The target is a fungal protein containing a glyoxalase/fosfomycin resistance/dioxygenase domain. The site addressed here is a set of β-strands bearing aromatic and polar side chains, bordered by loops.

Target sequence: MPLDHFSVIVPAAKLDGMVEFLISSLGHLGFKEHMRPIPTVIGMGDAMPFLWLYGAEAAEGDVATTQEKLIKMQHIAFTAENAEQVRAYHAAALKAGGTCNGAPGPRPQYHPGYYGAFVLDPVCGINVEVVCHSCVGEA

The binder is a nanobody, starting from this sequence: EVQLVESGGGLVQTGGSLRLSCTASGSDIEDLIMGWYRQVPGTQYELVAGIDNNGKTYYEDSVKGRFTISRDNAKNTLYLQMNSLKPEDTGMYYCAGLDLQSFRFSWGQGTQVTVSS

This is the structural model for those sequences.
Amino acid sequence: MPLDHFSVIVPAAKLDGMVEFLISSLGHLGFKEHMRPIPTVIGMGDAMPFLWLYGAEAAEGDVATTQEKLIKMQHIAFTAENAEQVRAYHAAALKAGGTCNGAPGPRPQYHPGYYGAFVLDPVCGINVEVVCHSCVGEA
Amino acid sequence: EVQLVESGGGLVQTGGSLRLSCTASGSDIEDLIMGWYRQVPGTQYELVAGIDNNGKTYYEDSVKGRFTISRDNAKNTLYLQMNSLKPEDTGMYYCAGLDLQSFRFSWGQGTQVTVSS
């Protein structure tokens, strides 16, 4: 089950240094910056952005609330071969105590064959996804 | 597929105003980091204005004070109000959005803005 895409939390003040390091060390593999939707969020990768740097700003509230917000920005997605594997992930993750963050289903807003499920883990609340990219017409 | 559809571009004189709109389908814009990008002929794409999922806004220095990004969640629409337009604002303007649940990014088709002297 290959890794599909993920996010990494970085202090916002250190984002440019991190980008420079990644390009310098991985550029020979075709790694590059693709875009910055806002100055503190950066999509990087080879042909497609698969690594998203999320810049954490200085805390302005209580520590627990800030930690919860940052943990929700942590995202890991794995590739599945078919929609049944996506549904099986979601069912198993809920049985293991996870919280549904997106039921198994098509996500045509990303592309026509995108079929995904999202669960927040019961330990840290990290957003874990399983996605099938070839699931056109699945329910 | 996700669709972001821009409108409101056109030809305008220096000092004039335009309002760009971007209507999303397939996703709620309140769950997105959204922005407007422009491409001036012969140049790279650049972020003009952005708005995060908490409503915080970001602007390129050259448009700050002249452009205003906003959104209407009920209409699922992102706006760019462009005032005091200059010839250097001429370009193709794109709406774009990043879904923070999935970290998947979508682009609109673009709308042309032309500012004549």
């Amino acid at each position: 089950m290959p890794l599909d895409h993920f996010s990494v939390i970085v202090p916002a003040a250190k984002l440019d240094g991190m980008v420079e390091f990644l390009i310098s060390s991985l550029g020979h593999l075709g790694f590059k910056e693709h875009m910055r939707p806002i100055p503190t969020v950066i999509g990087m990768g080879d042909a497609m952005p698969f690594l998203w740097l999320y810049g954490a700003e200085a805390a302005e509230g209580d520590v627990a609330t800030t930690q919860e917000k940052l943990i929700k920005m942590q995202h890991i997605a794995f590739t599945a071969e078919n929609a049944e594997q996506v549904r099986a992930y979601h069912a198993a993750a809920l049985k293991a105590g996870g919280t549904c963050n997106g039921a198994p289903g098509p996500r045509p807003q990303y592309h026509p064959g995108y079929y995904g499920a999202f669960v927040l883990d019961p330990v840290c609340g990290i957003n874990v996804e399983v996605v099938c990219h070839s699931c056109v017409g699945e329910a | 597929e996700v669709q972001l559809v821009e409108s409101g571009g056109g030809l305008v004189q220096t000092g004039g105003s335009l309002r760009l709109s971007c209507t999303a389908s397939g996703s709620d814009i309140e769950d997105l980091i959204m922005g407007w990008y422009r491409q001036v002929p012969g140049t790279q794409y650049e972020l003009v204005a952005g708005i995060d999922n908490n409503g915080k806004t970001y602007y390129e220095d050259s448009v700050k004070g002249r452009f205003t990004i906003s959104r209407d969640n009920a209409k699922n629409t992102l706006y760019l109000q462009m005032n005091s337009l200059k010839p250097e604002d001429t370009g193709m303007y794109y709406c774009a959005g990043l879904d923070l649940q999935s970290f998947r990014f979508s682009w609109g088709q673009g709308t042309q803005v032309t500012v004549s002297s």

Every structure and binding effect described here is computed, not measured. Numbering runs sequentially along each chain, without an antibody scheme, and all substitutions are in the binder.

In the starting model, the binder's CDR3 loop lies across target His5, Trp52 and His75, between the target loops carrying Pro37 and Tyr110. CDR1 and CDR2 meet the target around Ile38.

## Mutant 1

Asp28→Ile changes a CDR1 residue with no steady target contact. It comes with Leu98→Met, where leucine touches target Pro37 and Trp52, and Gln101→Arg, where glutamine hydrogen-bonds to target His75, Asn101 and Asn127 and rests on Phe118. Predicted affinity rises, and this mutant becomes the current lead.

Ile28 stays unengaged, while Met98 and Arg101 preserve the old contacts. Arg101 also packs against target Asn101, which may outweigh its nearness to the positive target Arg107, though no substitution can be credited alone.

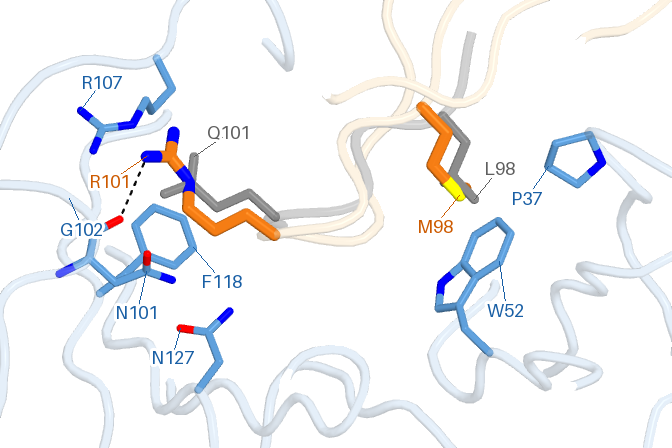
Gln101→Arg and Leu98→Met, with old side chains gray, new ones orange, and target residues including Trp52, Asn101 and Arg107 blue. Only one of the repeated predictions is pictured each time, with dashes for its possible hydrogen bonds; the text follows the consensus of the predictions, so the two can differ.

## Mutant 2

Gly50→Phe enlarges a residue that grazes target Ile38, and Arg104→Lys alters one lying against target His5, Tyr110 and Tyr114. The mutant comes out far behind the current lead in the prediction.

No reliable binding pose emerges. Positive charge alone may be insufficient at position 104, or the added ring may not fit.

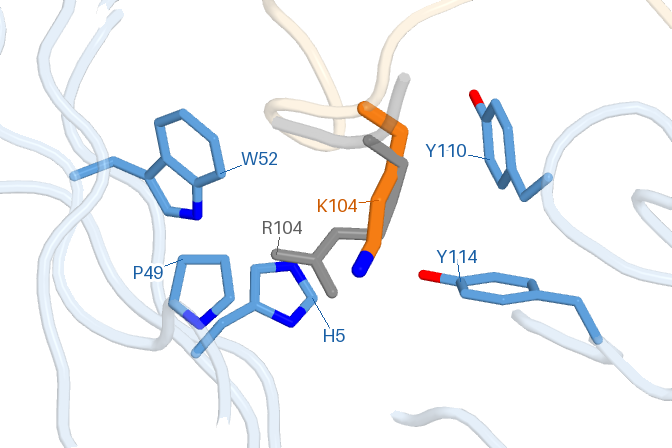
Arg104→Lys beside target His5, Tyr110 and Tyr114.

## Mutant 3

Phe103→Leu removes a ring seated against target Ser7, Trp52 and His75, while Ser106→Ala trims a contact with target Gln109. The modelled interaction gets much weaker.

Leu103 reaches the same partners plus target His5 and Phe6, but Ala106 scarcely meets Gln109, and binder Leu100 leaves target Met73. A flat ring may suit this aromatic pocket better than a branched chain, even one with more neighbours.

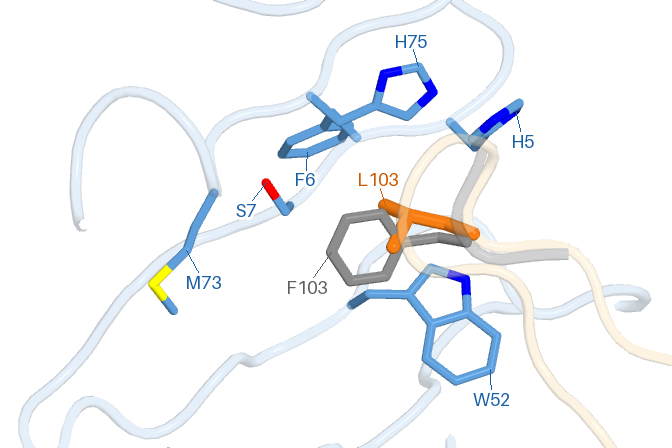
Phe103→Leu among target His5, Trp52 and His75.

## Mutant 4

Met98→Leu restores the original residue beside target Pro37 and Trp52, and Phe103→Met replaces the ring that also touches Trp52. The pair is predicted to be severely damaging.

The binder cannot be placed with confidence. Since leucine is compatible with the starting complex, loss of the ring is the likelier cause.

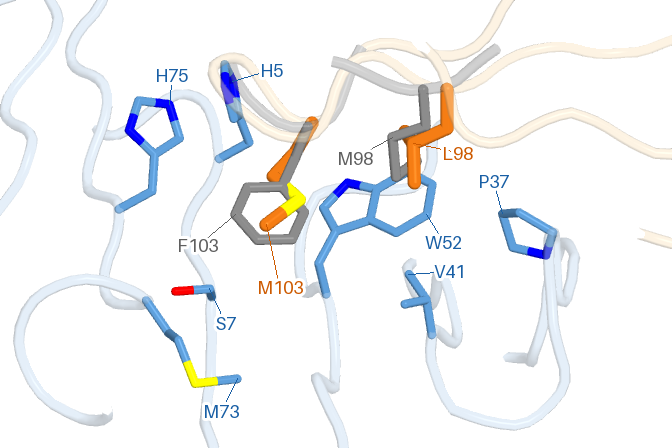
Phe103→Met and Met98→Leu near target Pro37, Trp52 and His75.

## Mutant 5

Arg104→Trp, Phe105→Asp and Ser106→Phe rewrite a stretch of CDR3. The arginine touches target His5, Tyr110 and Tyr114, the phenylalanine target Met35 and Pro37, and the serine target Gln109. Predicted affinity falls.

Trp104 keeps the tyrosines but exchanges target His5 for His111 and His133. Asp105 loses target Pro37, and Phe106 only brushes Gln109. A carboxylate on a nonpolar patch is one plausible cost.

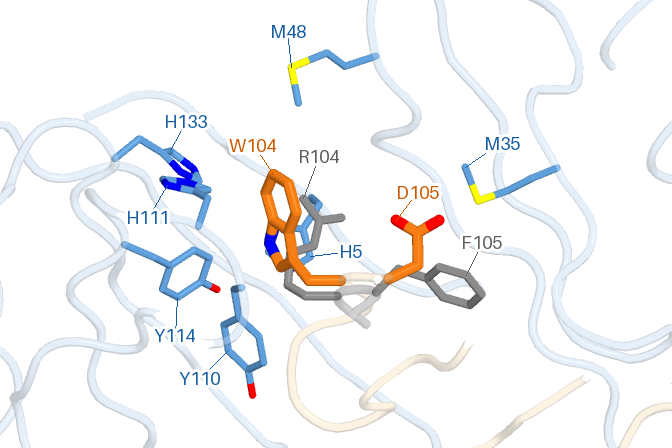
Arg104→Trp and Phe105→Asp with target Met35, Tyr110 and Tyr114.

## Mutant 6

Gly50→Tyr adds bulk near target Ile38, Arg101→Gly removes a side chain from target Asn101 and Phe118, and Arg104→Glu reverses a charge beside target Tyr110 and Tyr114. Together they are predicted to destabilize the complex greatly.

The model gives no dependable arrangement. Crowding, greater loop flexibility and charge reversal could each contribute.

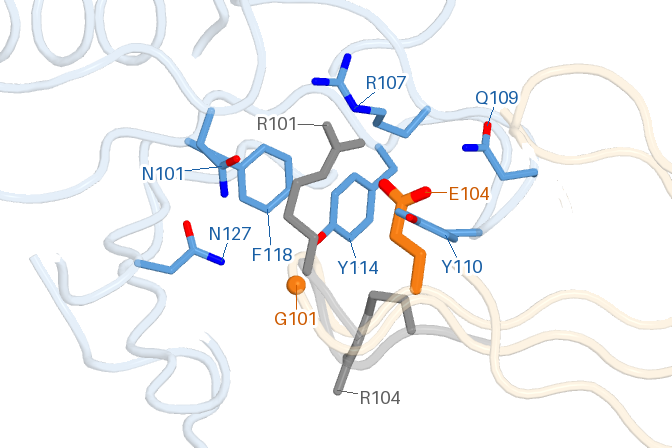
Arg101→Gly and Arg104→Glu, overlaid on the current lead's pose, near target Asn101, Tyr110 and Phe118.

## Mutant 7

Leu100→Arg puts a charge where leucine meets target Tyr54 and Met73. Arg101→His changes the contact with target Asn101 and Phe118, and Phe103→Tyr adds a hydroxyl to the ring against target Trp52 and His75. Predicted affinity drops sharply.

The new contacts are uncertain, but burying polar groups in place of hydrocarbon may be costly.

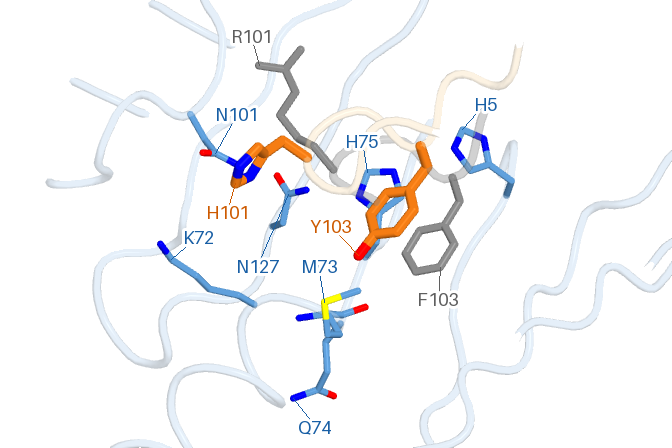
Phe103→Tyr and Arg101→His, overlaid on the current lead's pose, near target Met73, His75 and Asn101.

## Mutant 8

Met98→Leu, beside target Pro37 and Trp52, is paired with Arg101→Pro, where the binder backbone hydrogen-bonds to target His75 and Asn127. In the prediction, this mutant falls far behind.

No convincing complex forms. Proline lacks an amide hydrogen and restricts backbone shape, so it probably disrupts that bonding.

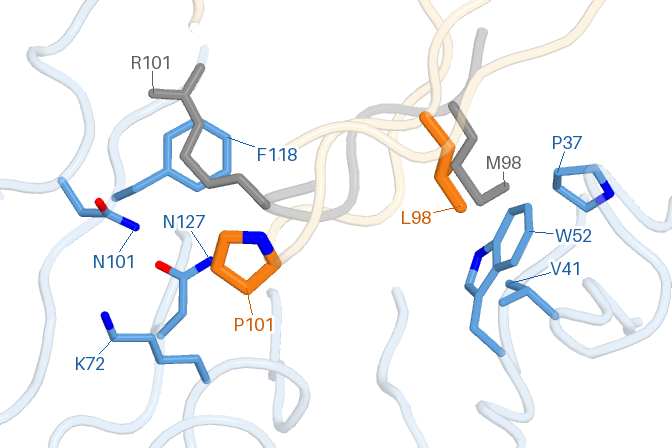
Arg101→Pro and Met98→Leu with target Trp52, Phe118 and Asn127.

## Mutant 9

Ile33→Val shortens a side chain on target Ile38 and Val41, Asp99→Leu removes a hydrogen-bond partner of target Tyr110, and Phe103→Ile replaces the ring at target Ser7, Trp52 and His75. The modelled interaction gets weaker.

The binder shifts. Val33 keeps its partners, but Leu99 has no lasting contact, Ile103 trades target Ser7 for His5 and Phe6, and binder Arg101 releases target Asn101. The cost may lie in how the whole loop sits.

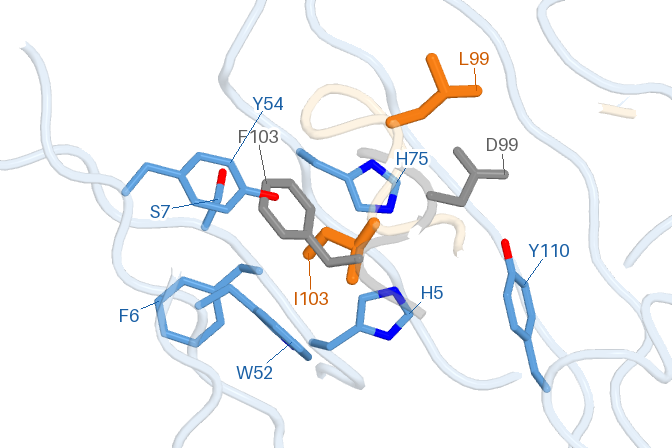
Phe103→Ile and Asp99→Leu near target Trp52, His75 and Tyr110.

## Mutant 10

Tyr58→Ser takes a CDR2 ring off target Ile38 and Pro39, and Arg104→Gly deletes the side chain against target His5, Tyr110 and Tyr114. The combination is predicted to be highly damaging.

The pose is unresolved, plausibly because packing is removed from separate parts of the site at once.

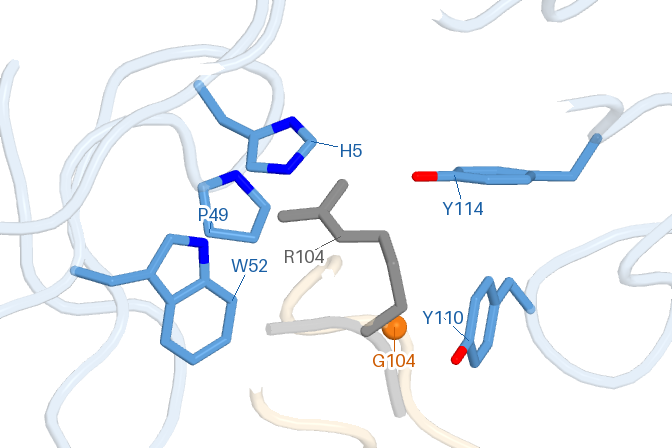
Arg104→Gly beside target His5, Tyr110 and Tyr114.

## Mutant 11

Asp52→Tyr enlarges a CDR2 residue that only skims target Ile38, while Asp99→Asn neutralizes the residue bonded to target Tyr110. A large fall in predicted affinity follows.

With no trustworthy pose, the contacts cannot explain the result.

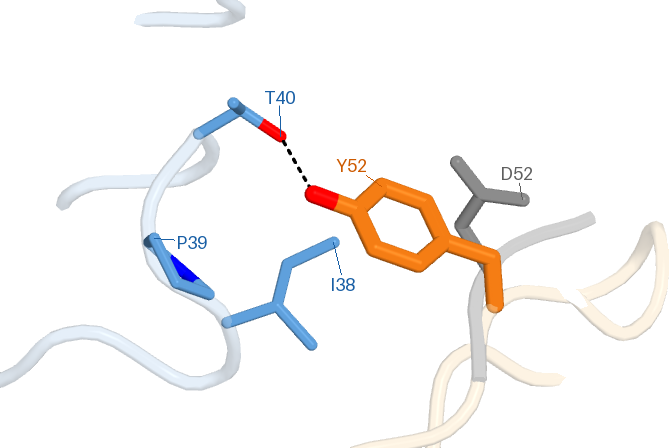
Asp52→Tyr near target Ile38, Pro39 and Thr40.

## Mutant 12

Asp99→Phe replaces the hydrogen-bond partner of target Tyr110, and Phe105→Met replaces the ring on target Met35 and Pro37. The pair is predicted to stabilize the complex, and both substitutions join the current lead.

Phe99 lies against target Gln109 and Tyr110, and Met105 keeps the nonpolar contacts. Binder Phe103 gains target Tyr54, while binder Ile33 loses target Val41. Aromatic packing may more than repay the lost hydrogen bond, although the two substitutions are not separated.

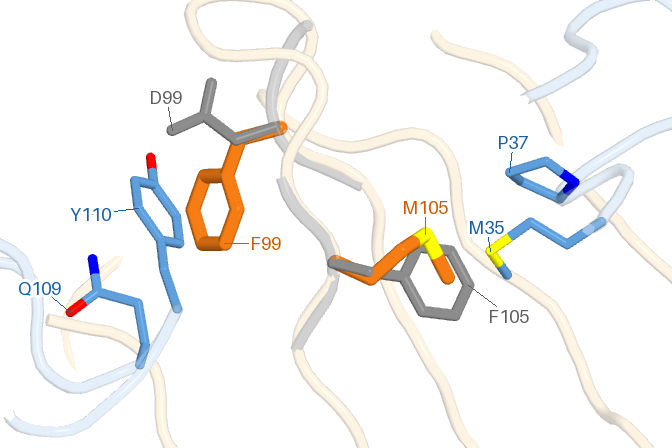
Phe105→Met and Asp99→Phe with target Met35, Pro37, Gln109 and Tyr110.

## Mutant 13

Arg101→Tyr and Arg104→Glu replace the arginines on target Phe118 and Tyr110, respectively, and Ser106→Ala removes a hydroxyl now bonded to the backbone of target Gln109. Against the updated lead, the modelled interaction is far weaker.

No pose is well supported. This second loss involving Glu104 suggests, without proving, that a carboxylate is ill suited beside the target's aromatic rings.

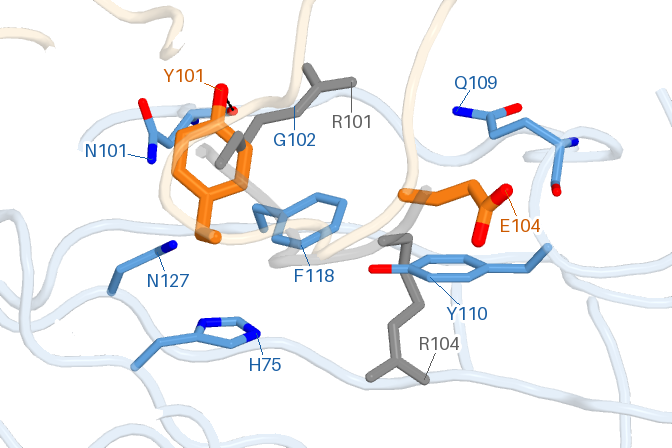
Arg101→Tyr and Arg104→Glu near target Asn101, Tyr110 and Phe118.

## Mutant 14

Lys56→Arg alters a salt bridge to target Glu57, Tyr58→Arg replaces the ring on target Ile38 and Pro39, and Phe99→Ser removes the ring on target Gln109 and Tyr110. Predicted affinity falls steeply.

Arg56 maintains the bridge, but Arg58 loses target Ile38 and Ser99 hardly reaches Tyr110. Binder Tyr37 also lets go of target Pro37. Lost packing is the likely explanation.

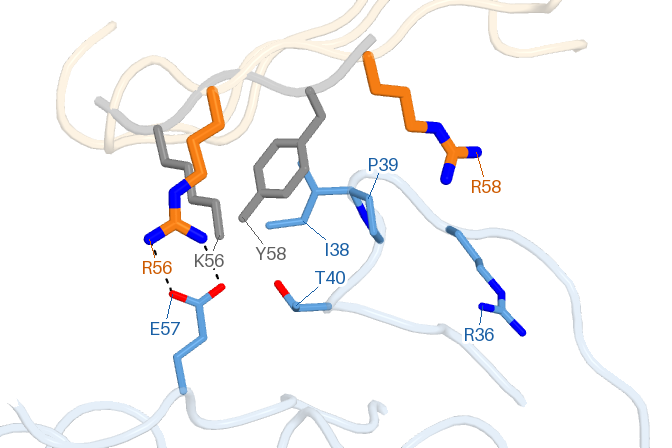
Tyr58→Arg and Lys56→Arg with target Ile38, Pro39 and Glu57.

## Mutant 15

Leu100→Phe enlarges the residue on target Met73, and Arg104→Ala shortens the one spanning target His5, Tyr110 and Tyr114. The prediction puts this mutant far behind.

Phe100 merely grazes target Tyr54, Ala104 retains only Tyr110, and binder Ser106 detaches from target Gln109. Both replacements appear to cover their sites less well.

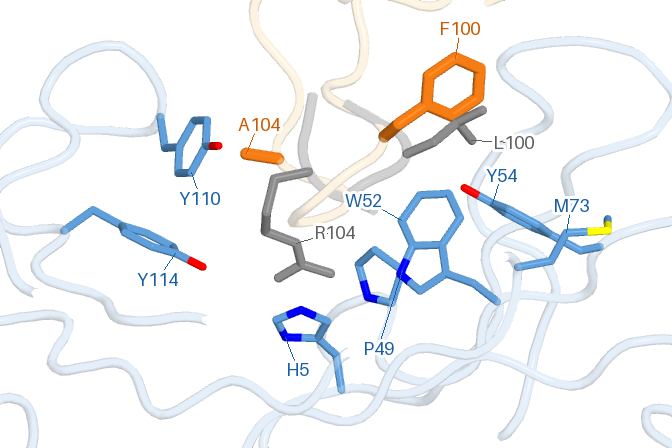
Arg104→Ala and Leu100→Phe near target Tyr54, Met73 and Tyr110.

## Mutant 16

Phe99→Val and Arg101→Ser shrink the side chains on target Tyr110 and Phe118, respectively, while Met105→Gln brings an amide to target Met35 and Pro37. They are predicted to destabilize the complex severely.

The binder has no clear placement. Reduced nonpolar contact is a possible cause.

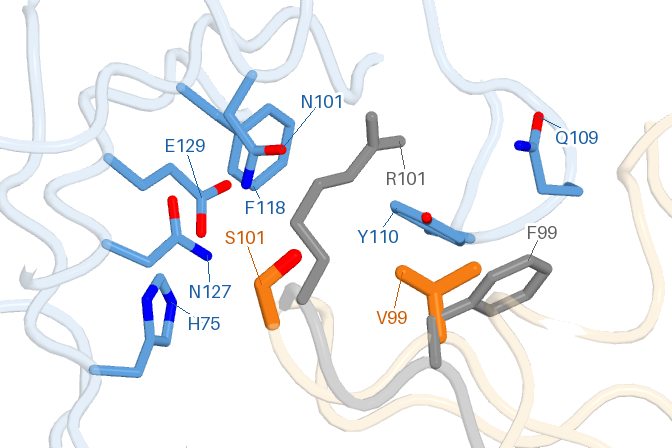
Arg101→Ser and Phe99→Val with target Asn101, Tyr110 and Phe118.

## Mutant 17

Tyr58→Lys replaces the ring on target Ile38 and Pro39, and Phe103→Gln the ring among target Ser7, Trp52, Tyr54 and His75. The modelled interaction weakens greatly.

No credible pose results. Flexible polar chains are probably poor substitutes for rings on these surfaces.

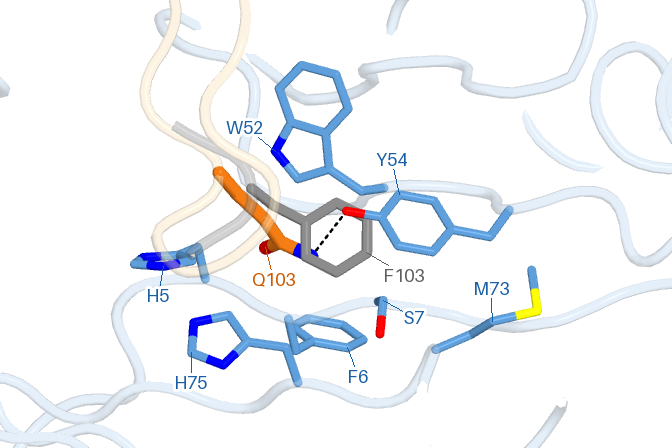
Phe103→Gln among target Trp52, Tyr54 and His75.

## Mutant 18

Ile33→Val trims a contact with target Ile38, and Phe103→Met removes the ring beside target Trp52. Ser102→Tyr enlarges a residue that hydrogen-bonds to target His5 and Tyr110 and touches Phe118. The set is predicted to be very damaging.

The geometry is again uncertain. Tyrosine may overfill the serine's space, but Met103 also appears in mutant 4 and could account for the loss.

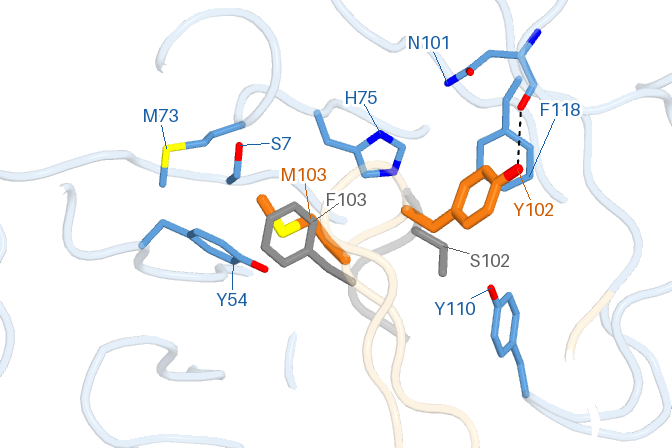
Ser102→Tyr and Phe103→Met near target His75, Tyr110 and Phe118.

## The resulting design

Mutant 12 is the best design overall, far ahead of the start in predicted affinity and with a confidently modelled interface. It carries Asp28→Ile, Leu98→Met, Asp99→Phe, Gln101→Arg and Phe105→Met.

Final sequence: EVQLVESGGGLVQTGGSLRLSCTASGSIIEDLIMGWYRQVPGTQYELVAGIDNNGKTYYEDSVKGRFTISRDNAKNTLYLQMNSLKPEDTGMYYCAGMFLRSFRMSWGQGTQVTVSS

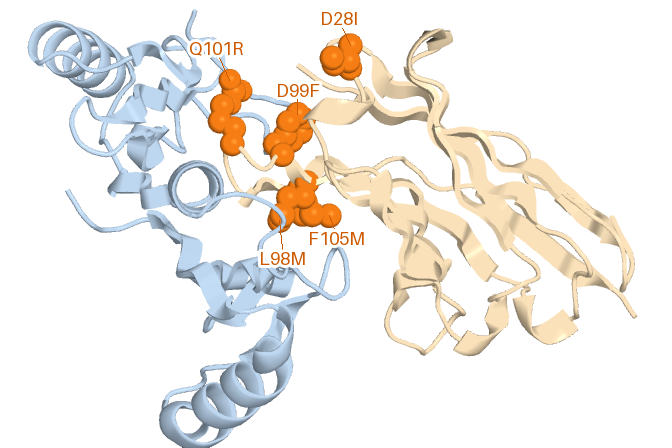
The whole final complex, with the target pale blue, the binder pale orange, and side chains that differ from the start as orange spheres.

Because substitutions always come in groups, preferences at single positions are inferences. The predictions favor an interface carried by CDR3, with Phe103 in the pocket lined by target Trp52, Tyr54 and His75, and Arg104 across target His5, Tyr110 and Tyr114. Every mutant that changes either comes out behind. Beside them, Arg101 and the small Ser102 anchor the loop through backbone hydrogen bonds.

Around this core, the predictions favor largely nonpolar packing: Phe99 on target Tyr110, Leu100 on target Met73, methionines at 98 and 105 around target Pro37, and Tyr58 on target Ile38 and Pro39. Binder Lys56 and Ser106 supply polar contacts at the edges. The predictions disfavor combinations that put large rings at binder positions 50, 52 or 102, proline or glycine at 101, acidic or very short side chains at 104, or flexible polar ones at 58, 103 and 105.